Design notebook: a 70-residue minibinder against a polyketide cyclase

The target is a polyketide cyclase from Pseudomonadota; the sequence may be one domain of it.

Target sequence: MTEYRLLTIWRIEAPLEAVYAAIHDSPRWPDWWPGVQKVELVSTGDADGVNSVLRYFLHGRLPYRMAFEVRATRIEKCVAIEGSVQGDLAGIGRWRFSRQGEVSIVEYEWHVLGTRWWMKLIAPFARPMFIRNHGIVMRQGAEGLARRLGAPLVSQENIDLMAEA

Starting design: MKLSKEELYDLFAKGLPIVKKNGDKEDIKQFVEVMKAIVVYSHGDLNEEFYEMFKKIIEAQGLDPDDYFV

The binding judgments below derive from how the interfaces of computer-predicted structures were rated; neither structures nor outcomes were measured in a laboratory.

1. F31Y/I38V altered two helix 2 residues of the starting design, which served as the first parent. The calculation put this design level with the parent, which was kept as it was. Tyr31 still lay against the target's Trp118, as Phe31 had, one aromatic ring replacing another. Val38 kept the target's Met129 but lost its Ile122, probably because the side chain is smaller. Elsewhere the binder's Val19 lost Trp118, Asp27 lost its salt bridge with Arg116, and Tyr41 lost Pro128. The contacts do not show why these losses left the rating unchanged.

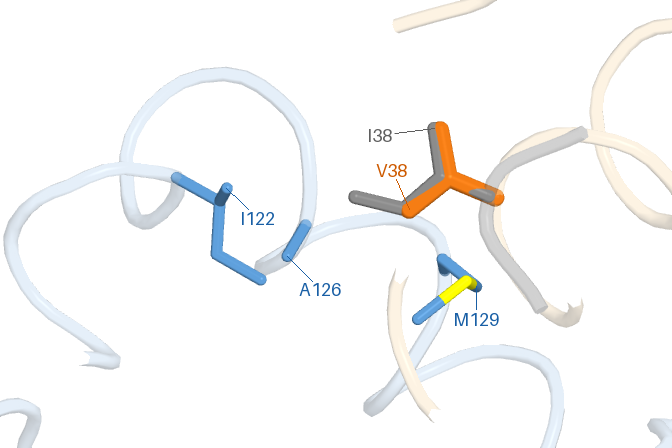
Close-up of I38V beside the target's Ile122, Ala126 and Met129, with the old side chain in gray, the new one in orange and the target's residues in blue. Dashes in these pictures mark polar contacts in a single prediction; the description keeps to bonds found in a majority of the models.

2. E33R/A37I changed two positions one turn apart on helix 2. This design was strongly disfavored by the calculation, and the parent stayed. In the parent, Glu33 packed against the target's Tyr64, while the small Ala37 fitted against Pro63 and Met129. With both substitutions in place the binder could no longer be placed with confidence, so the new contacts are unknown. One plausible cause is charge: Arg33 would put a positive group near the target's Arg65. Added bulk at position 37 may also have mattered, and the pair cannot be separated.

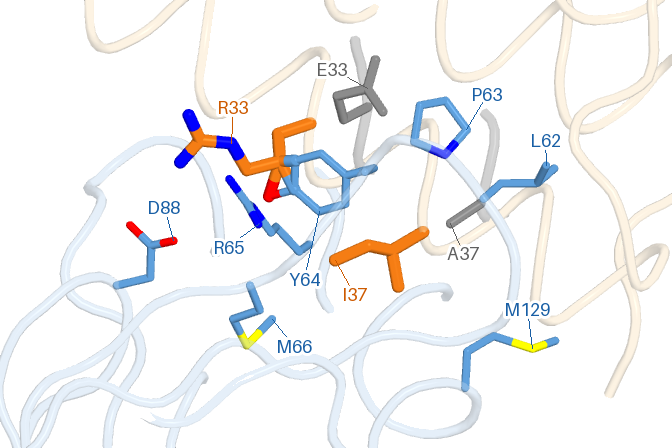
Close-up of A37I and E33R, with the target's Leu62, Pro63, Tyr64, Arg65, Met66, Asp88 and Met129.

3. V19S/D24Q/V40F/Y41V touched helix 1, the loop after it and the far part of helix 2. It came out far behind the parent in the prediction and was set aside. The parent's Val19 packed on the target's Trp118, Val40 on Pro63, and Tyr41 on Pro128, Met129 and Arg132; Asp24 had no steady contact. No reliable placement emerged for the new design. Val41 is much smaller than Tyr and lacks its ring, so a loss of cover over Pro128 and Met129 is a reasonable guess, but four simultaneous changes hide the cause.

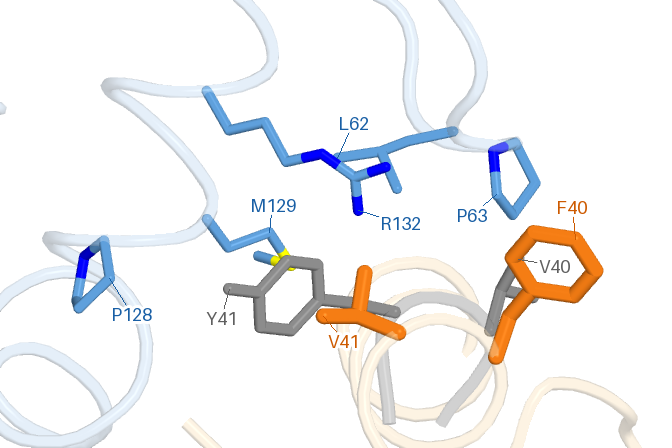
Close-up of Y41V and V40F, with the target's Leu62, Pro63, Pro128, Met129 and Arg132.

4. D27K/E33K swapped two acidic residues of helix 2 for basic ones. The calculation disfavored the design heavily, and the parent remained. Asp27 had formed a salt bridge with the target's Arg116, hydrogen-bonded to Trp117 and Trp118, and packed on Trp118; Glu33 had rested on Tyr64. The predicted pose with both lysines was not trustworthy. The likeliest reason is electrostatic: Lys27 would set a positive charge against Arg116, where a negative one had been. Lys33 may have added to the problem.

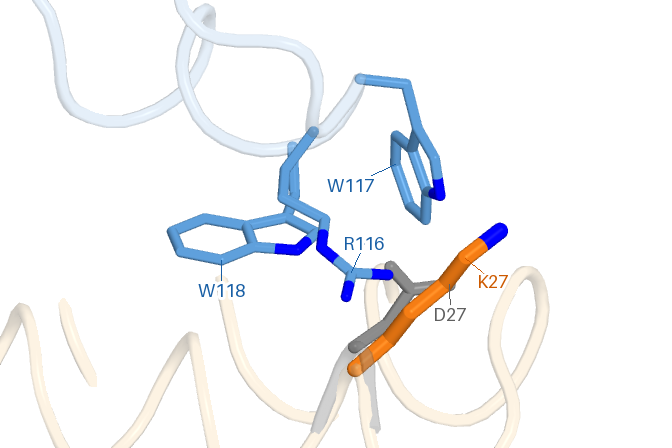
Close-up of D27K laid onto the earlier design's pose, with the target's Arg116, Trp117 and Trp118.

5. M35R/A37G modified two nearby helix 2 positions. Again the design fell far behind in the prediction, leaving the parent in place. Met35 had only grazed the target's Ile122, whereas Ala37 had packed on Pro63 and Met129. The complex lost its confident placement. Gly37 has no side chain to offer those two residues, and glycine also tends to loosen a helix, so either effect could have contributed. Arg35 brought a charge close to an apolar neighbor, and its share of the result is unknown.

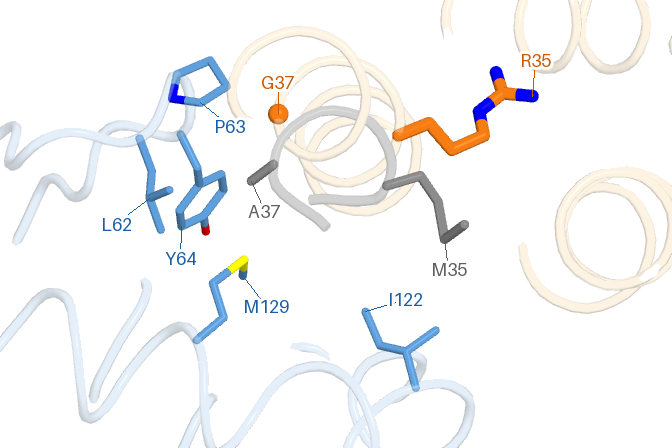
Close-up of A37G and M35R laid onto the earlier design's pose, with the target's Leu62, Pro63, Tyr64, Ile122 and Met129.

6. N22T/D27E paired a helix 1 substitution with one in helix 2. The result was far worse than the parent by the calculation, and the parent was retained. Asn22 had packed on the target's Trp117, and Asp27 had held Arg116, Trp117 and Trp118 as described above. Neither new residue could be located reliably. Because Glu27 keeps the negative charge, lost charge cannot be the explanation; its longer side chain may suit the site less well. Thr22 could equally be responsible.

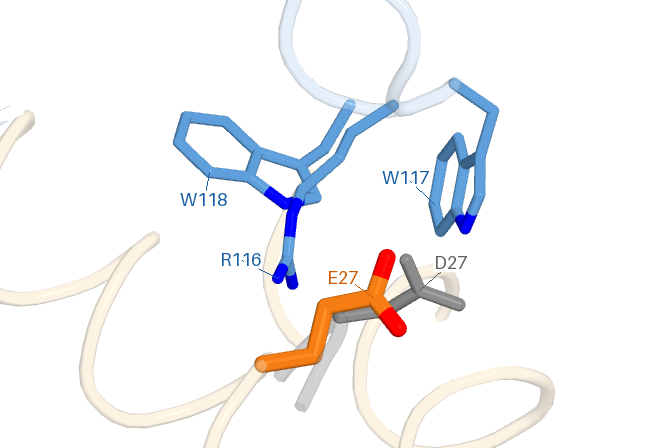
Close-up of D27E, with the target's Arg116, Trp117 and Trp118.

7. E26I/E33F put two apolar side chains in place of acids on helix 2. This design came out behind in the prediction, though by less than the previous five, and was not carried forward. Ile26 brushed the target's Arg116 just as Glu26 had, and Phe33 still packed on Tyr64. The binder's Phe31 gained Ile122. Against that, Val34 lost Tyr64, Ala37 lost Pro63 and Ile38 lost Met129. Phe33's bulk may have disturbed its helix 2 neighbors, an inference that the paired change leaves unproven.

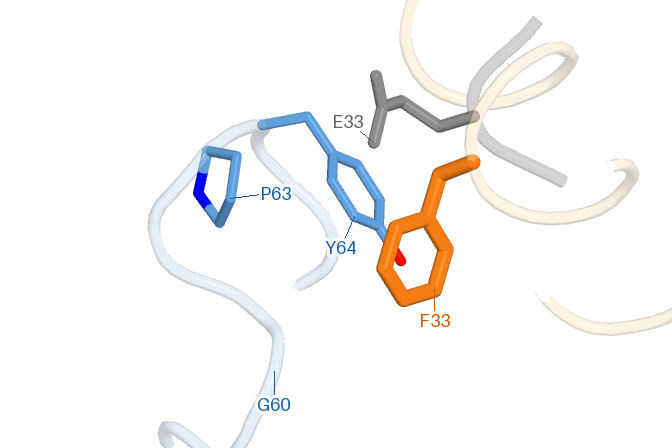
Close-up of E33F, with the target's Gly60, Pro63 and Tyr64.

8. L11F/V19L enlarged two apolar residues of helix 1. The calculation ranked the design far below the parent, which stood. Leu11 had packed on the target's Ile122 and Phe125, and Val19 on Trp118. After the changes there was no dependable pose from which to read contacts. Both new side chains are still apolar, so polarity is not the issue; excess size at one or both positions is the simplest guess.

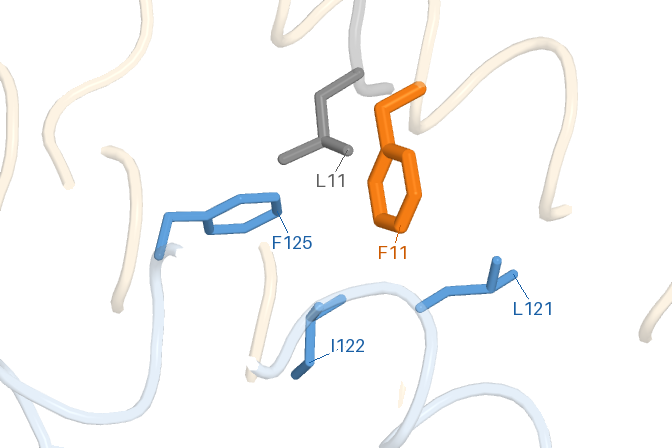
Close-up of L11F, with the target's Leu121, Ile122 and Phe125.

9. G15V/K55R combined a helix 1 position with one in helix 3. This design was favored by the calculation and became the new parent. Gly15 had made no steady contact, but Val15 packed on the target's Leu121 and Ile122. Position 55 touched nothing on the target before or after. Phe31 also gained Ile122, while Glu33 lost its packing on Tyr64. An apolar side chain where there had been none probably helped, since Leu121 and Ile122 are apolar too, though K55R was never tested apart.

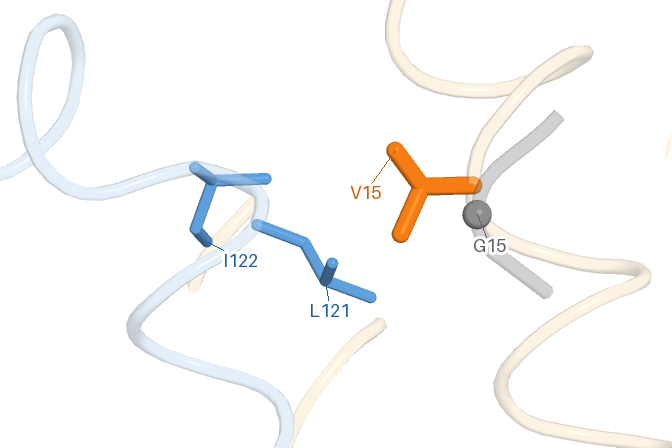
Close-up of G15V, with the target's Leu121 and Ile122.

10. V19T/E33H was tried on the new parent, in helices 1 and 2. It came out behind in the prediction, and the parent was kept. Thr19 still packed on the target's Trp118. His33 packed on Tyr64, where the parent's Glu33 had made only loose contact with Pro63, Tyr64 and Arg65. Asp27 even added a hydrogen bond to Trp117. The listed contacts therefore do not account for the drop; Thr's polar hydroxyl near an aromatic surface is one possibility.

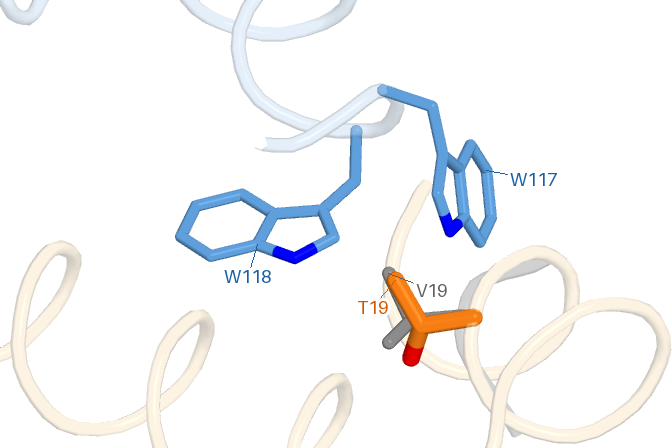
Close-up of V19T, with the target's Trp117 and Trp118.

11. L11H/D27E again spanned helices 1 and 2. The design was strongly disfavored by the calculation, so the parent did not change. His11 kept the target's Phe125 but lost Ile122, which fits a more polar side chain in an apolar spot. Glu27 formed a salt bridge with Arg116 and hydrogen bonds to Trp117 and Trp118, yet lost the packing on Trp118 that Asp27 had. Val19 gained Trp117, and Val34 lost Ile122. More polar contacts at position 27 did not rescue the design.

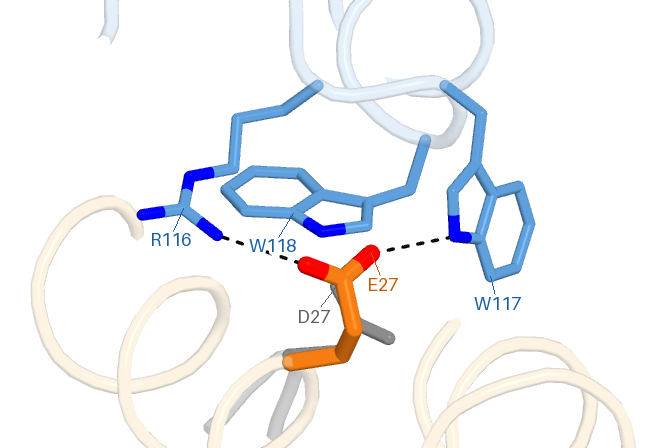
Close-up of D27E in the L11H/D27E design, with the target's Arg116, Trp117 and Trp118.

12. L11I/M35N/V40A/Y41E changed one residue in helix 1 and three in helix 2. It landed far behind the parent in the prediction and was dropped. Ile11 kept the target's Phe125 but not Ile122. Asn35 lost Met35's slight touch on Ile122, and Ala40, being shorter, no longer reached Leu62 and Pro63. Glu41 formed a salt bridge with Arg132 and stayed on Met129, but gave up Pro128. Ile18, Phe31 and Val34 each lost a contact as well. Shrinking the apolar cover is the probable cost, with no single change to blame.

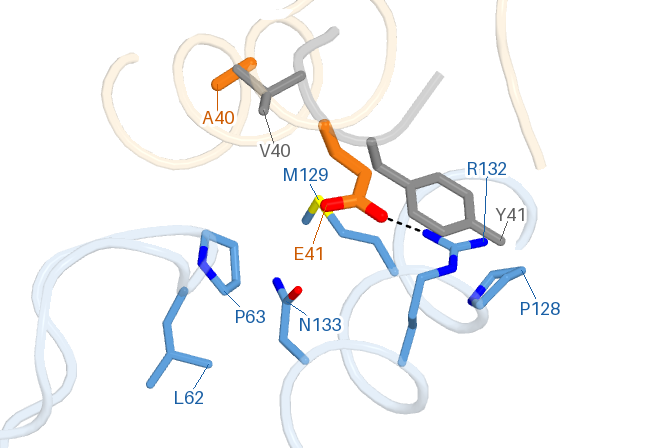
Close-up of Y41E and V40A, with the target's Leu62, Pro63, Pro128, Met129, Arg132 and Asn133.

13. E26D/A37S made two small changes in helix 2. The design came out ahead in the prediction and replaced the parent. Asp26 formed a salt bridge with the target's Arg116, where Glu26 had held no steady contact. Ser37 kept Leu62 and Met129, lost Pro63, and used its side chain to hydrogen-bond to the backbone of Tyr64. Gln30 and Glu33 gained Tyr64, and Lys36 gained Pro63. The new polar contacts offer a sensible explanation, but the two substitutions were not separated.

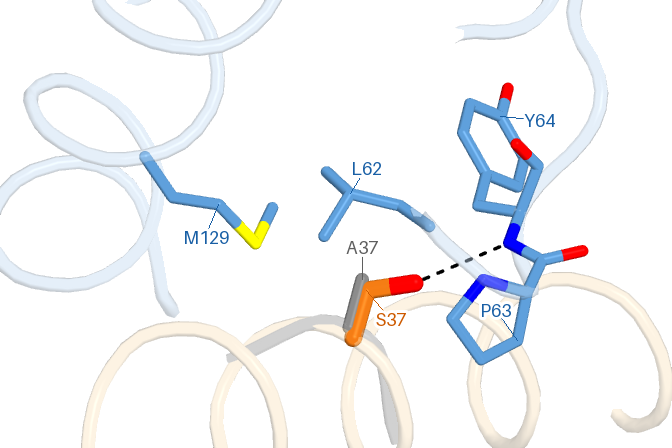
Close-up of A37S, with the target's Leu62, Pro63, Tyr64 and Met129.

14. L3M/L11I/V19F/E33K changed the N-terminal loop, helix 1 and helix 2. The calculation placed it far below the parent, which was kept. Met3 stayed on the target's Phe125, and Lys33 on Tyr64. Ile11 once more kept Phe125 and lost Ile122. Phe19 reached Trp117 as well as Trp118, but Val15 lost Ile122, Ile18 lost Leu121 and Gln30 lost Arg116. The larger ring at position 19 may have pushed its surroundings out of place; the other three changes leave that uncertain.

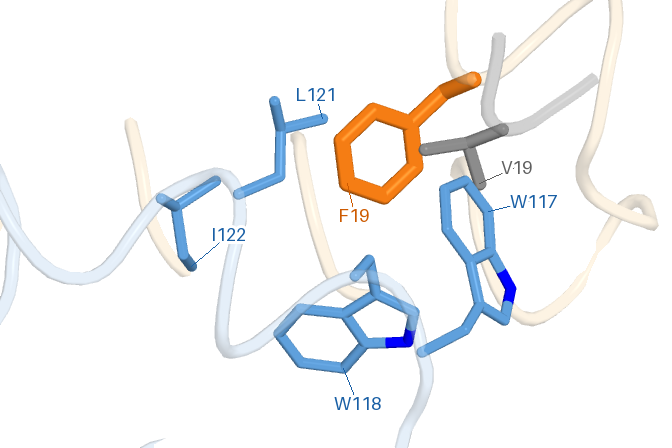
Close-up of V19F, with the target's Trp117, Trp118, Leu121 and Ile122.

15. I18M/V34Y altered one apolar residue in each of helices 1 and 2. This design, too, was heavily disfavored by the calculation, and the parent held. Met18 kept the target's Leu121 but lost Trp117, which Val19 picked up. Tyr34 retained Tyr64, Trp118 and Ile122, added Met119, Ala126 and Met129, and lost Phe130. A wider set of contacts did not bring a better rating. Tyr may be too large for a place that Val filled, though I18M could also have contributed.

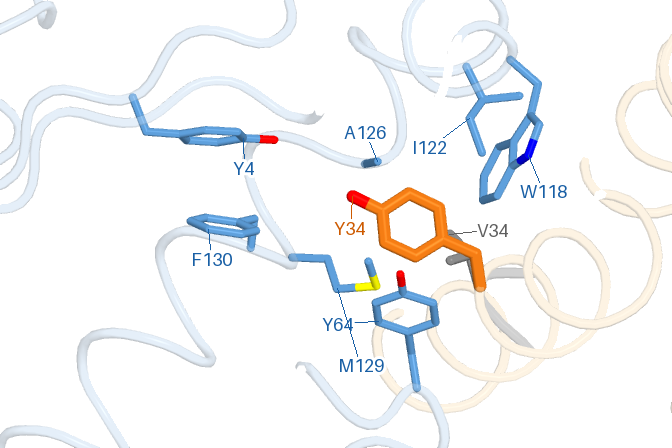
Close-up of V34Y, with the target's Tyr4, Tyr64, Trp118, Ile122, Ala126, Met129 and Phe130.

16. L11I/V15W/Q30I/Y41D spread four changes over helices 1 and 2. It finished far behind in the prediction, and the parent was unchanged. The whole binder shifted on the target. Trp15 held Leu121 and Ile122, but Ile11 lost Ile122 and Asp41 lost all of Tyr41's steady contacts. Ile30 traded the target's Tyr64 for Asp88, keeping Arg116 and Trp118. Asp24 gained a salt bridge with Arg116 as Asp26 lost its own; Met1 and Ile18 also lost packing. Asp41, short and charged, cannot replace a large aromatic ring, which may be part of the reason.

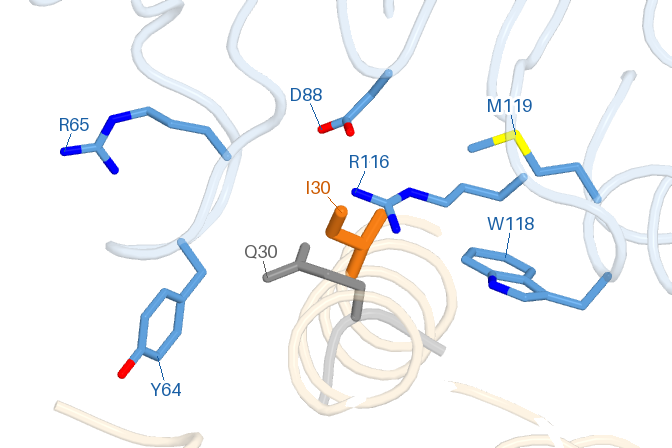
Close-up of Q30I, with the target's Tyr64, Arg65, Asp88, Arg116, Trp118 and Met119.

17. E33H/K36Q/I38L/F69L changed three helix 2 positions and one in the C-terminal loop. The design was favored by the calculation and became the parent. His33 kept its place on the target's Tyr64, and Gln36 kept Pro63. Leu38 held Met129 and exchanged Ala126 for Phe125, while position 69 touched nothing in either design. Leu38's apolar contact with the Phe125 ring is a possible source of the gain, but the four changes were made together.

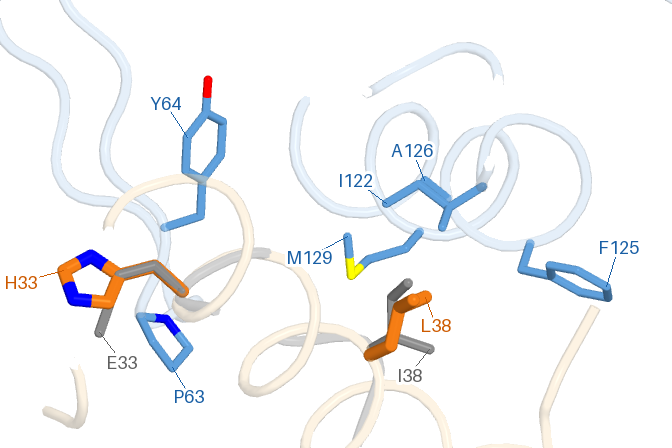
Close-up of I38L and E33H, with the target's Pro63, Tyr64, Ile122, Phe125, Ala126 and Met129.

The overall best was this last design, predicted to be far better than the starting one. It carries G15V, E26D, E33H, K36Q, A37S, I38L, K55R and F69L.

Final design: MKLSKEELYDLFAKVLPIVKKNGDKDDIKQFVHVMQSLVVYSHGDLNEEFYEMFRKIIEAQGLDPDDYLV

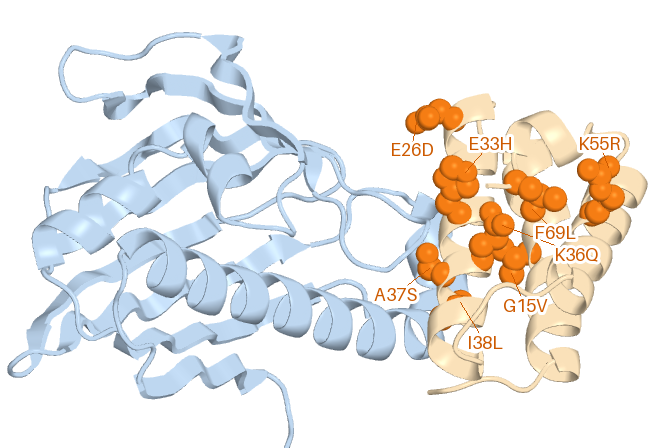
The whole final complex, with the target in pale blue, the binder in pale orange and the side chains that differ from the start as orange spheres.

What the predictions favor for this target is an apolar binder surface framed by a few well-placed polar groups. On helix 1, Leu11, Val15 and Ile18 cover the target's Trp117, Leu121, Ile122 and Phe125. Every design that replaced Leu11, with Phe, His or Ile, fell far behind, always alongside other changes. Val19 sits on Trp118, and Ser, Thr, Leu and Phe all did worse there, again in company.

Near Arg116, acidic side chains are favored at positions 26 and 27. Charge alone is not enough at 27: Lys did badly, but so did both designs with Glu, so Asp is the safer choice.

On helix 2, position 37 favors something small. Ser did well, whereas designs with Ile or Gly did not. Val34 and Val40 are best left as medium-sized apolar residues, and Tyr41 as a large aromatic one, since Val, Glu and Asp there all accompanied large losses. Position 38 accepts Val without clear change, and Leu appeared in a better design. Position 33 is less settled: Arg, Lys and Phe came with losses, while His appeared in one weaker design and one stronger one.

The predictions advise against positive charge near Arg116, against oversized side chains where Val already fits, and against trading apolar cover for a new salt bridge. Adding contacts is no guarantee of a better predicted interface.